Minibinder design against UPF0225 protein BegalDRAFT_1603

A phenylalanine on one of the target's strands is the point where two helices of a 93-residue minibinder meet its surface, each bringing an aromatic side chain. The target is the Beggiatoa UPF0225 protein BegalDRAFT_1603, or possibly one domain of it. All structures and effects described here are model predictions, and none has been checked by experiment.

Target sequence: MPKKPLINPCPCGSERPLQQCCLLYMQGEVFPPTAEALMRSRYTAYVLGNTDYLRATWHPETCPTTLNLTEAHRWTRLQIVKTQAGSATETQGVVHFKAYYKLPTGRGGRLEEISHFVRIGQQWFYVDGQLCE

Starting binder: QVKLSRKQKRQVKREHKFARKLFREVFRFLEKNYKNFTKKQKRLTFKIYRLVRRHYKAANRGKPKKYKRLRRRIKRTFRKLKRSFRRSMKKRQ

A model of the two together, with the target as the first chain:
Amino acid sequence: MPKKPLINPCPCGSERPLQQCCLLYMQGEVFPPTAEALMRSRYTAYVLGNTDYLRATWHPETCPTTLNLTEAHRWTRLQIVKTQAGSATETQGVVHFKAYYKLPTGRGGRLEEISHFVRIGQQWFYVDGQLCE
Amino acid sequence: QVKLSRKQKRQVKREHKFARKLFREVFRFLEKNYKNFTKKQKRLTFKIYRLVRRHYKAANRGKPKKYKRLRRRIKRTFRKLKRSFRRSMKKRQ
Repeated sequence: MPKKPLINPCPCGSERPLQQCCLLYMQGEVFPPTAEALMRSRYTAYVLGNTDYLRATWHPETCPTTLNLTEAHRWTRLQIVKTQAGSATETQGVVHFKAYYKLPTGRGGRLEEISHFVRIGQQWFYVDGQLCE
Repeated sequence: QVKLSRKQKRQVKREHKFARKLFREVFRFLEKNYKNFTKKQKRLTFKIYRLVRRHYKAANRGKPKKYKRLRRRIKRTFRKLKRSFRRSMKKRQ
């Protein structure tokens, strides 16, 4: 039985259309309610090259001066490994994820990070992360 | 994404430098004091977040009249928040 393909699926892997998933957060009509939701939306922003969203959701103390998305990585999949805290009622959260990519040569790779988030008021912010070997 | 000229990219980089100083000041204030905010102060915080989003969007599109106006509006809203907070803290003493 052939599966019906999704029209414009969200890159974050939710299996929902982009317009009904991370795009809502990037448009600014609603804020991500959890650290995981923010992390997924930031991954999607990297896929789409949306640097204004990345800056707006980055903690100002840790946000880089120059944000350059000219890296050759083509992000292909996001996997959430584990979360610690980061619920809608908390102000701290940790998301452990794997992001897979391909280089222009066709060679695949993986970025694995344990990322830290804080909620200041109604909005979650990415702070920093530790790359895993 | 909108492609910007070399001149526009330099203008946006300067704007990010100015805005970063303001945003760091705002966020430090929020991190320290948000737990003690009134409902009005929380609404002002939400307004600041939406203005910051609009500011980055305008900068990314190379709209200097708009992003400079938004930065000034953020600064004005932040002053209003600080005044409101100081008044509310005095009433608690």

Each variant is made from the best design so far, called the working design, and is compared with it. All replacements are in the binder.

The binder with R53->H should bind the target about as avidly as the working design. From helix 2, arginine hydrogen bonds to the backbone of target Y25 and rests against target Y53 and A56. Histidine keeps A56, lies against M26, and hydrogen bonds to the M26 backbone and to D52. The exchange appears to be an even one, and R53 stays.

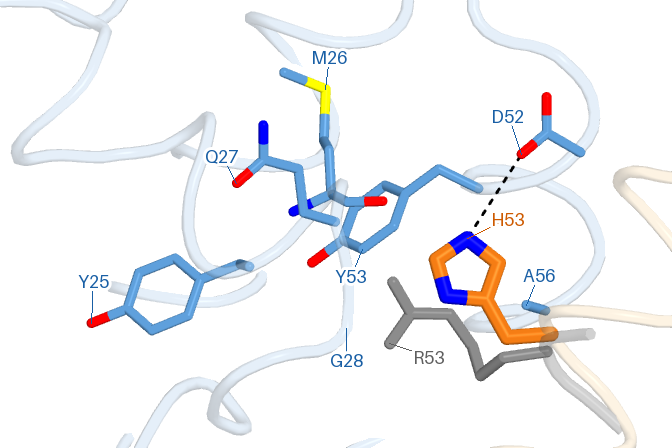
R53->H near target Y25, M26, D52, Y53 and A56, with the old side chain in gray, the new one in orange and target residues in blue. In every panel, a dashed line is a polar contact in that particular model; the text counts only contacts that most of the models share.

The Y34->L variant is predicted to be a much weaker binder than the working design. The tyrosine, in a binder loop, lies against target G121 and hydrogen bonds to Q122. Leucine offers neither a flat ring nor a polar group, which may be why the variant cannot be placed reliably on the target.

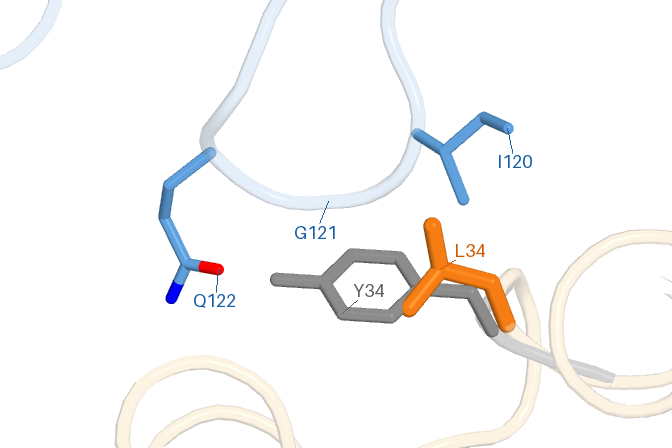
Y34->L laid onto the earlier design's pose, beside target I120, G121 and Q122.

With the working design as the baseline, R24->N sharply lowers predicted affinity. The arginine reaches from helix 1 along target P60 and E61 and hydrogen bonds to the P60 backbone. No dependable complex emerges with asparagine, which is probably too short for this loop and has no charge to complement E61.

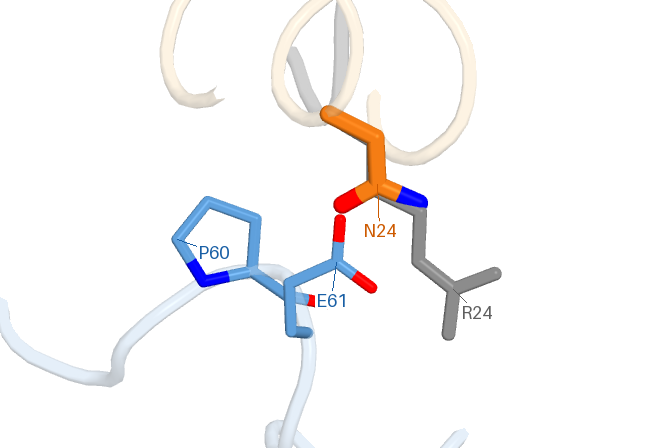
R24->N laid onto the earlier design's pose, beside target P60 and E61.

The binder with R28->K should bind about as well as the working design. Arginine on helix 1 forms a salt bridge with target E61, whereas lysine makes no lasting contact. The bridge seems dispensable, at least while the positive charge remains. With nothing gained, R28 stays.

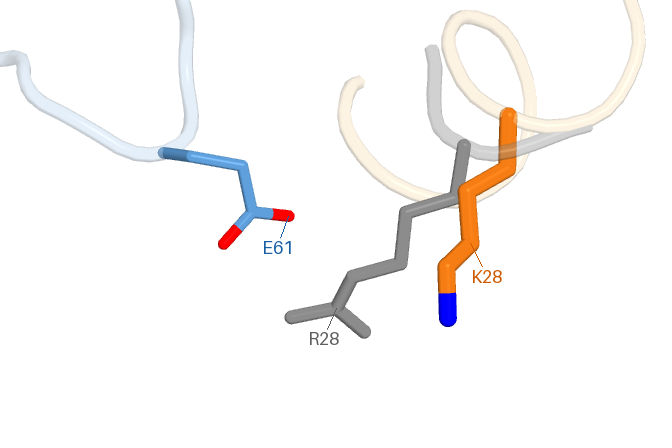
R28->K beside target E61.

The K57->I variant is expected to be a far weaker binder. The lysine on helix 2 only grazes target D52. Isoleucine sits against that aspartate, while binder R53 loses contact with target A56. Closer packing is probably a poor trade when it puts a hydrocarbon in place of a positive charge beside a carboxylate.

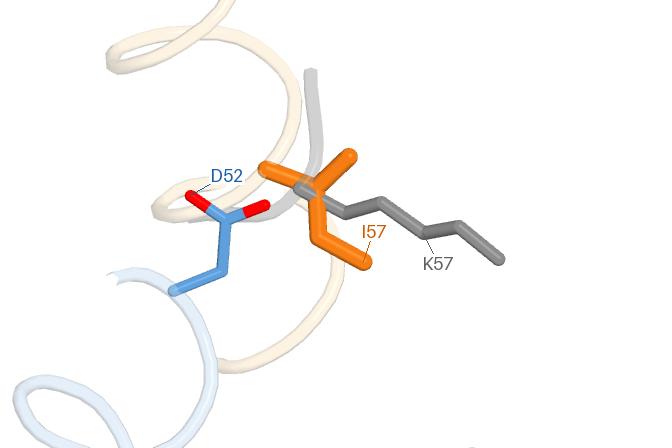
K57->I beside target D52.

Against the same baseline, L30->Y greatly lowers computed affinity. Leucine on helix 1 makes a hydrophobic contact with target I120. The tyrosine variant has no well-defined binding position, so crowding by the larger ring is only a plausible explanation.

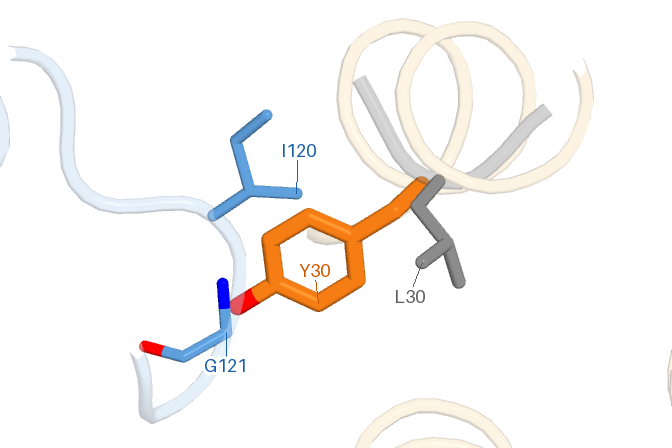
L30->Y laid onto the earlier design's pose, beside target I120 and G121.

The binder with Y49->R should bind far less avidly than the working design. This helix 2 tyrosine nestles among target F31, Q123 and F125 and hydrogen bonds to the I120 backbone. With arginine the arrangement of the complex becomes uncertain. A flexible, charged side chain is likely a poor substitute for a ring among these phenylalanines.

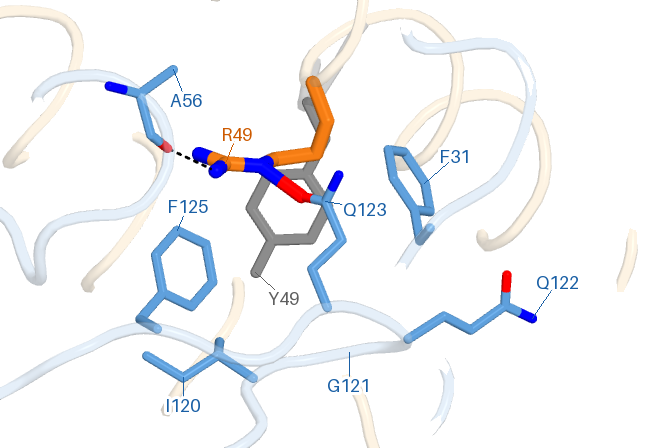
Y49->R near target F31, I120, Q123 and F125.

The K57->R variant is predicted to be a stronger binder than the working design. Where lysine hardly reaches target D52, arginine lies against it and forms a salt bridge. Its longer reach and broad guanidinium group probably suit this polar edge of the site. The replacement is kept, and the working design now carries R57.

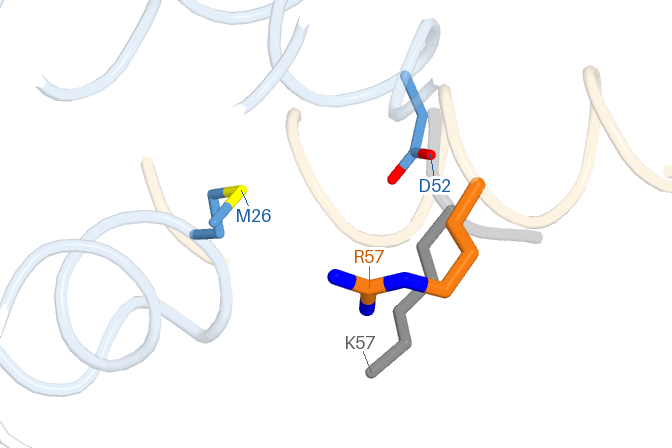
K57->R beside target M26 and D52.

From this new baseline, Y56->Q steeply lowers predicted affinity. The tyrosine on helix 2 covers D52, R55 and A56 of a target helix. Glutamine yields no trustworthy model of the complex, perhaps because a small amide cannot supply the same broad face.

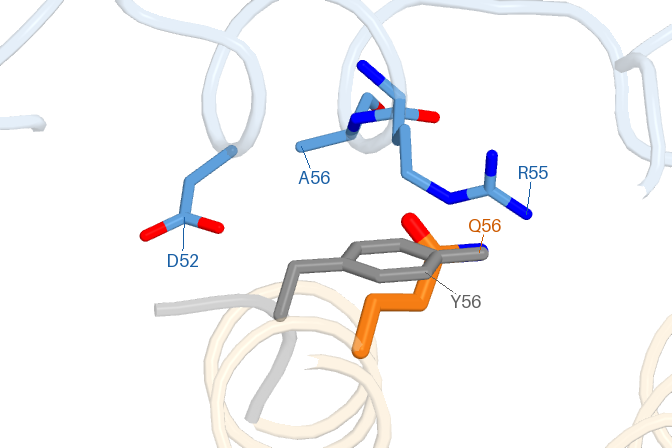
Y56->Q near target D52, R55 and A56.

The binder with F27->D should bind much less avidly than the working design. From helix 1, the phenylalanine contacts target P60 and F125, the latter shared with binder Y49. The aspartate variant finds no settled position. It removes a ring and brings a charge to a nonpolar patch, and either could be costly.

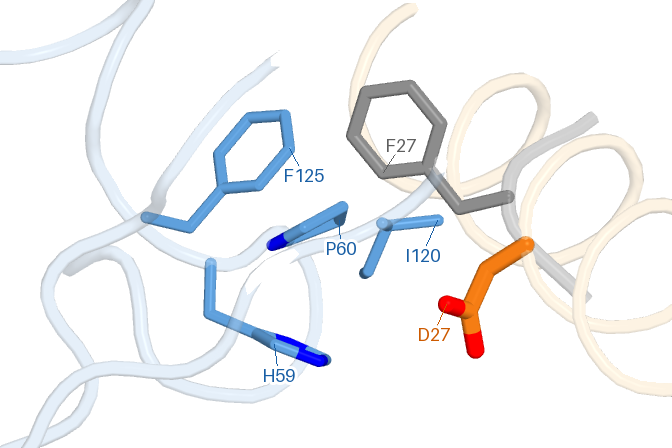
F27->D laid onto the earlier design's pose, beside target H59, P60, I120 and F125.

The R57->L variant is modelled as a far weaker binder than the working design. Arginine lies against target D52 and pairs with its charge, while leucine leaves the binding arrangement unresolved. Together with the isoleucine result, this suggests that the position needs a polar, positive side chain.

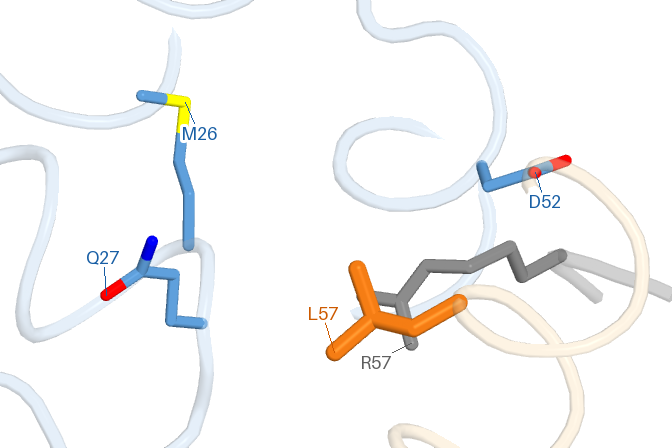
R57->L beside target M26, Q27 and D52.

With the R57 design as the baseline, R53->H raises predicted affinity. Here R53 hydrogen bonds to target Q123 and the Y25 backbone, and contacts target F31, Y53 and A56. Histidine keeps Q123, Y53 and A56, gives up Y25 and F31, and adds G28. Nearby, binder F46 gains contact with target Q122 and binder R50 with target E29. Binder R57 trades its D52 salt bridge for a hydrogen bond to the target Q27 backbone.

This replacement is neutral alongside K57, so its value appears to depend on the residue one helical turn away. The compact ring may let helix 2 settle differently when R57 is present. H53 joins R57 in the working design.

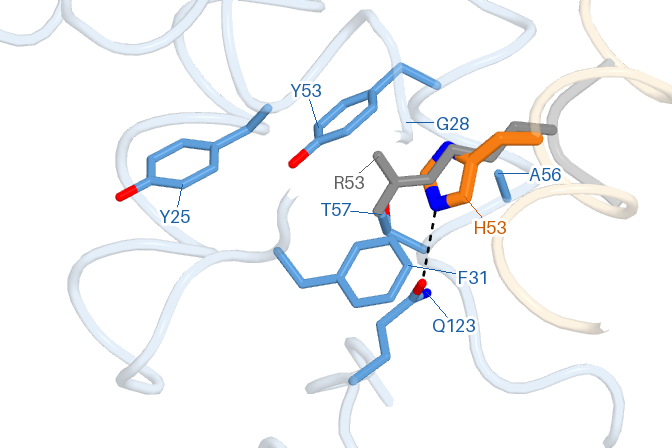
R53->H near target Y25, G28, F31, Y53, A56 and Q123.

The binder with R20->K should bind less avidly than the working design. Arginine on helix 1 hydrogen bonds to the backbone at target P60 and C63, and lysine retains only C63. On helix 2, H53 switches its hydrogen bond from target Q123 to D52, R57 regains its D52 salt bridge, and N60 no longer packs against D52. The charge is unchanged, so the loss probably reflects arginine's ability to span separate backbone carbonyls. R20 stays.

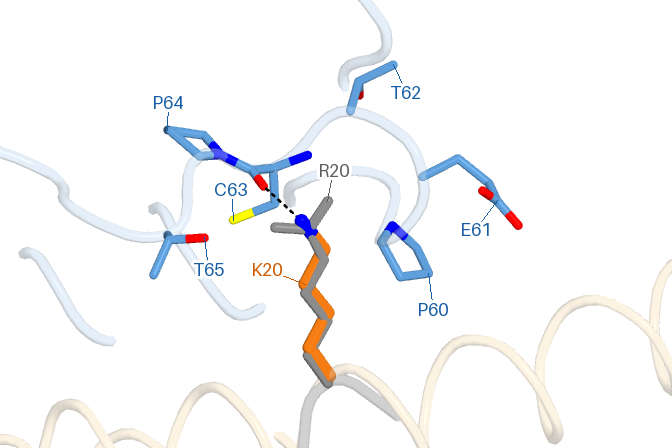
R20->K beside the target loop from P60 to T65.

The L30->A variant is expected to be a much weaker binder. Alanine is probably too short to replace leucine's contact with target I120, and no convincing complex results. Since tyrosine also fares badly, the position seems to call for a medium-sized hydrophobic side chain.

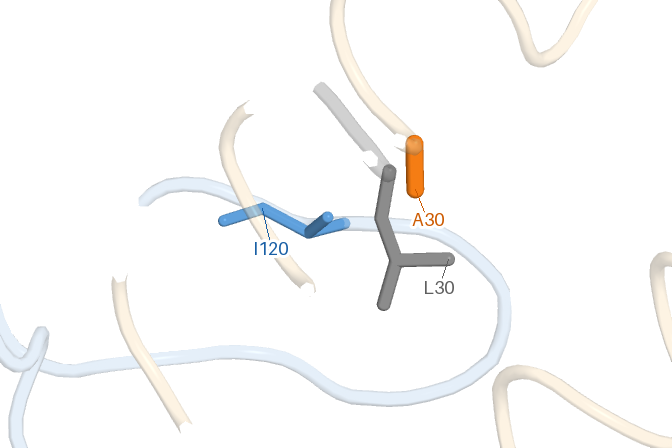
L30->A laid onto the earlier design's pose, beside target I120.

Relative to the working design, H53->Y lowers computed affinity. The tyrosine keeps histidine's contacts with target G28, Y53 and A56, adds M26 and D52, and hydrogen bonds to the M26 backbone, but loses the bond to Q123. The neighboring contacts that arrive with histidine also disappear: binder F46 with target Q122, R50 with E29, and R57 with Q27. The larger ring seems to gain local contact at the expense of the rest of helix 2, and H53 stays.

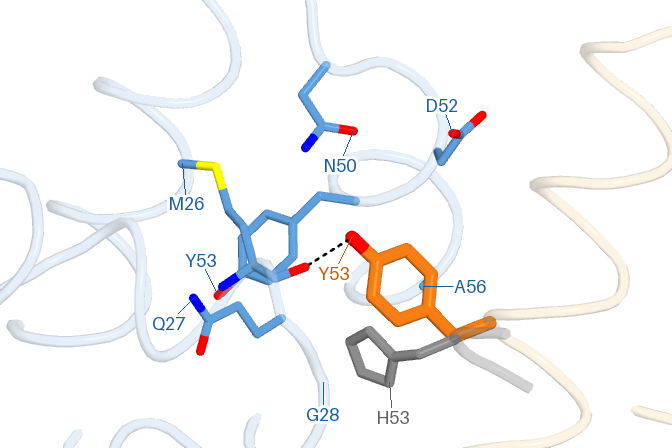
H53->Y near target M26, G28, D52, Y53 and A56.

The binder with H16->W should bind far less avidly than the working design. Histidine and tryptophan each rest against target R55 from helix 1, but the variant loses the hydrogen bond from binder N60 to target D52. The bulkier ring may disturb this end of the interface, though the contacts do not explain so large a drop.

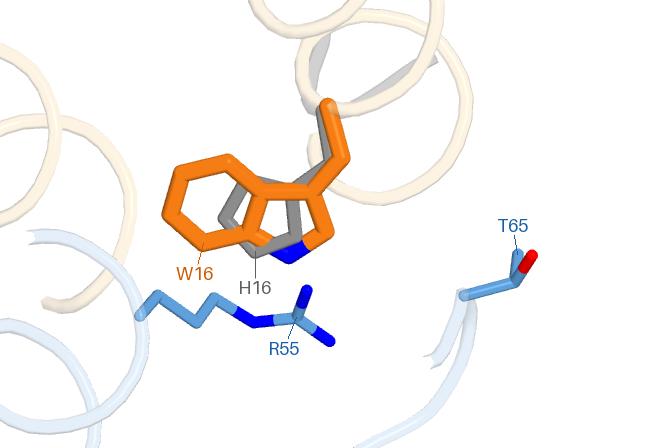
H16->W beside target R55 and T65.

The Y34->W variant is predicted to be a much weaker binder than the working design. Tyrosine lies across target G121 and Q122 and hydrogen bonds to Q122, whereas the tryptophan variant cannot be positioned with any certainty. Taken with leucine, this suggests that the turn needs tyrosine's particular shape or its hydroxyl, beyond a hydrophobic or aromatic surface.

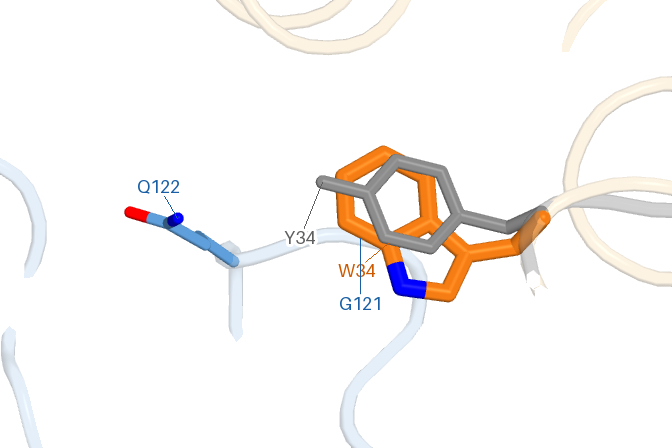
Y34->W beside target G121 and Q122.

The best design overall carries R53->H + K57->R. It is predicted to bind far better than the starting binder, and its interface is modelled with confidence.

Final binder: QVKLSRKQKRQVKREHKFARKLFREVFRFLEKNYKNFTKKQKRLTFKIYRLVHRHYRAANRGKPKKYKRLRRRIKRTFRKLKRSFRRSMKKRQ

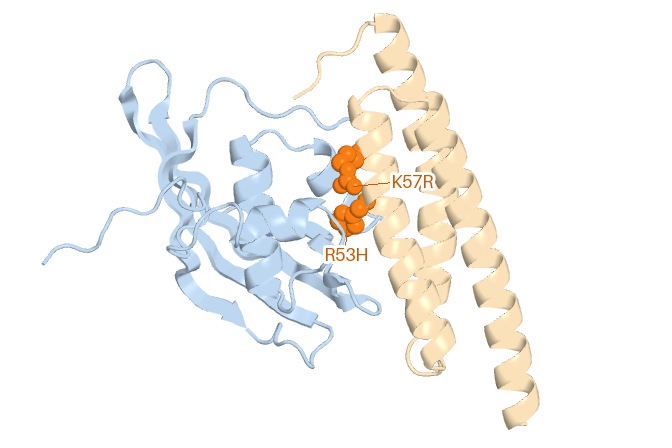
The final complex, with the target in pale blue, the binder in pale orange and the side chains that differ from the start as orange spheres.

The predictions favor a binder with a closely fitted hydrophobic center. Binder F27 and Y49 supply rings around target F125, with F27 also covering P60 and Y49 reaching F31 and the I120 backbone. Beside them, binder L30 provides a medium aliphatic side chain for target I120, and Y34 a hydrogen-bonding ring for the G121 and Q122 turn. Toward the other end, binder Y56 covers target D52, R55 and A56, and H16 meets R55.

Around that center, the predictions favor long, positive side chains. Binder R20 and R24 hold the target loop from P60 to C63, while position 28 accepts arginine or lysine. Binder R57, next to target D52 and Q27, does best when paired with a compact histidine at 53. In the final model, binder R50 and R54 also form salt bridges with target E29, although neither position is varied here.

The replacements to avoid, by these predictions, are charges at binder 27 or 49, aliphatic side chains at 57, shorter side chains at 20, 24 or 56, large rings at 16, 30 or 53, alanine at 30, and leucine or tryptophan at 34.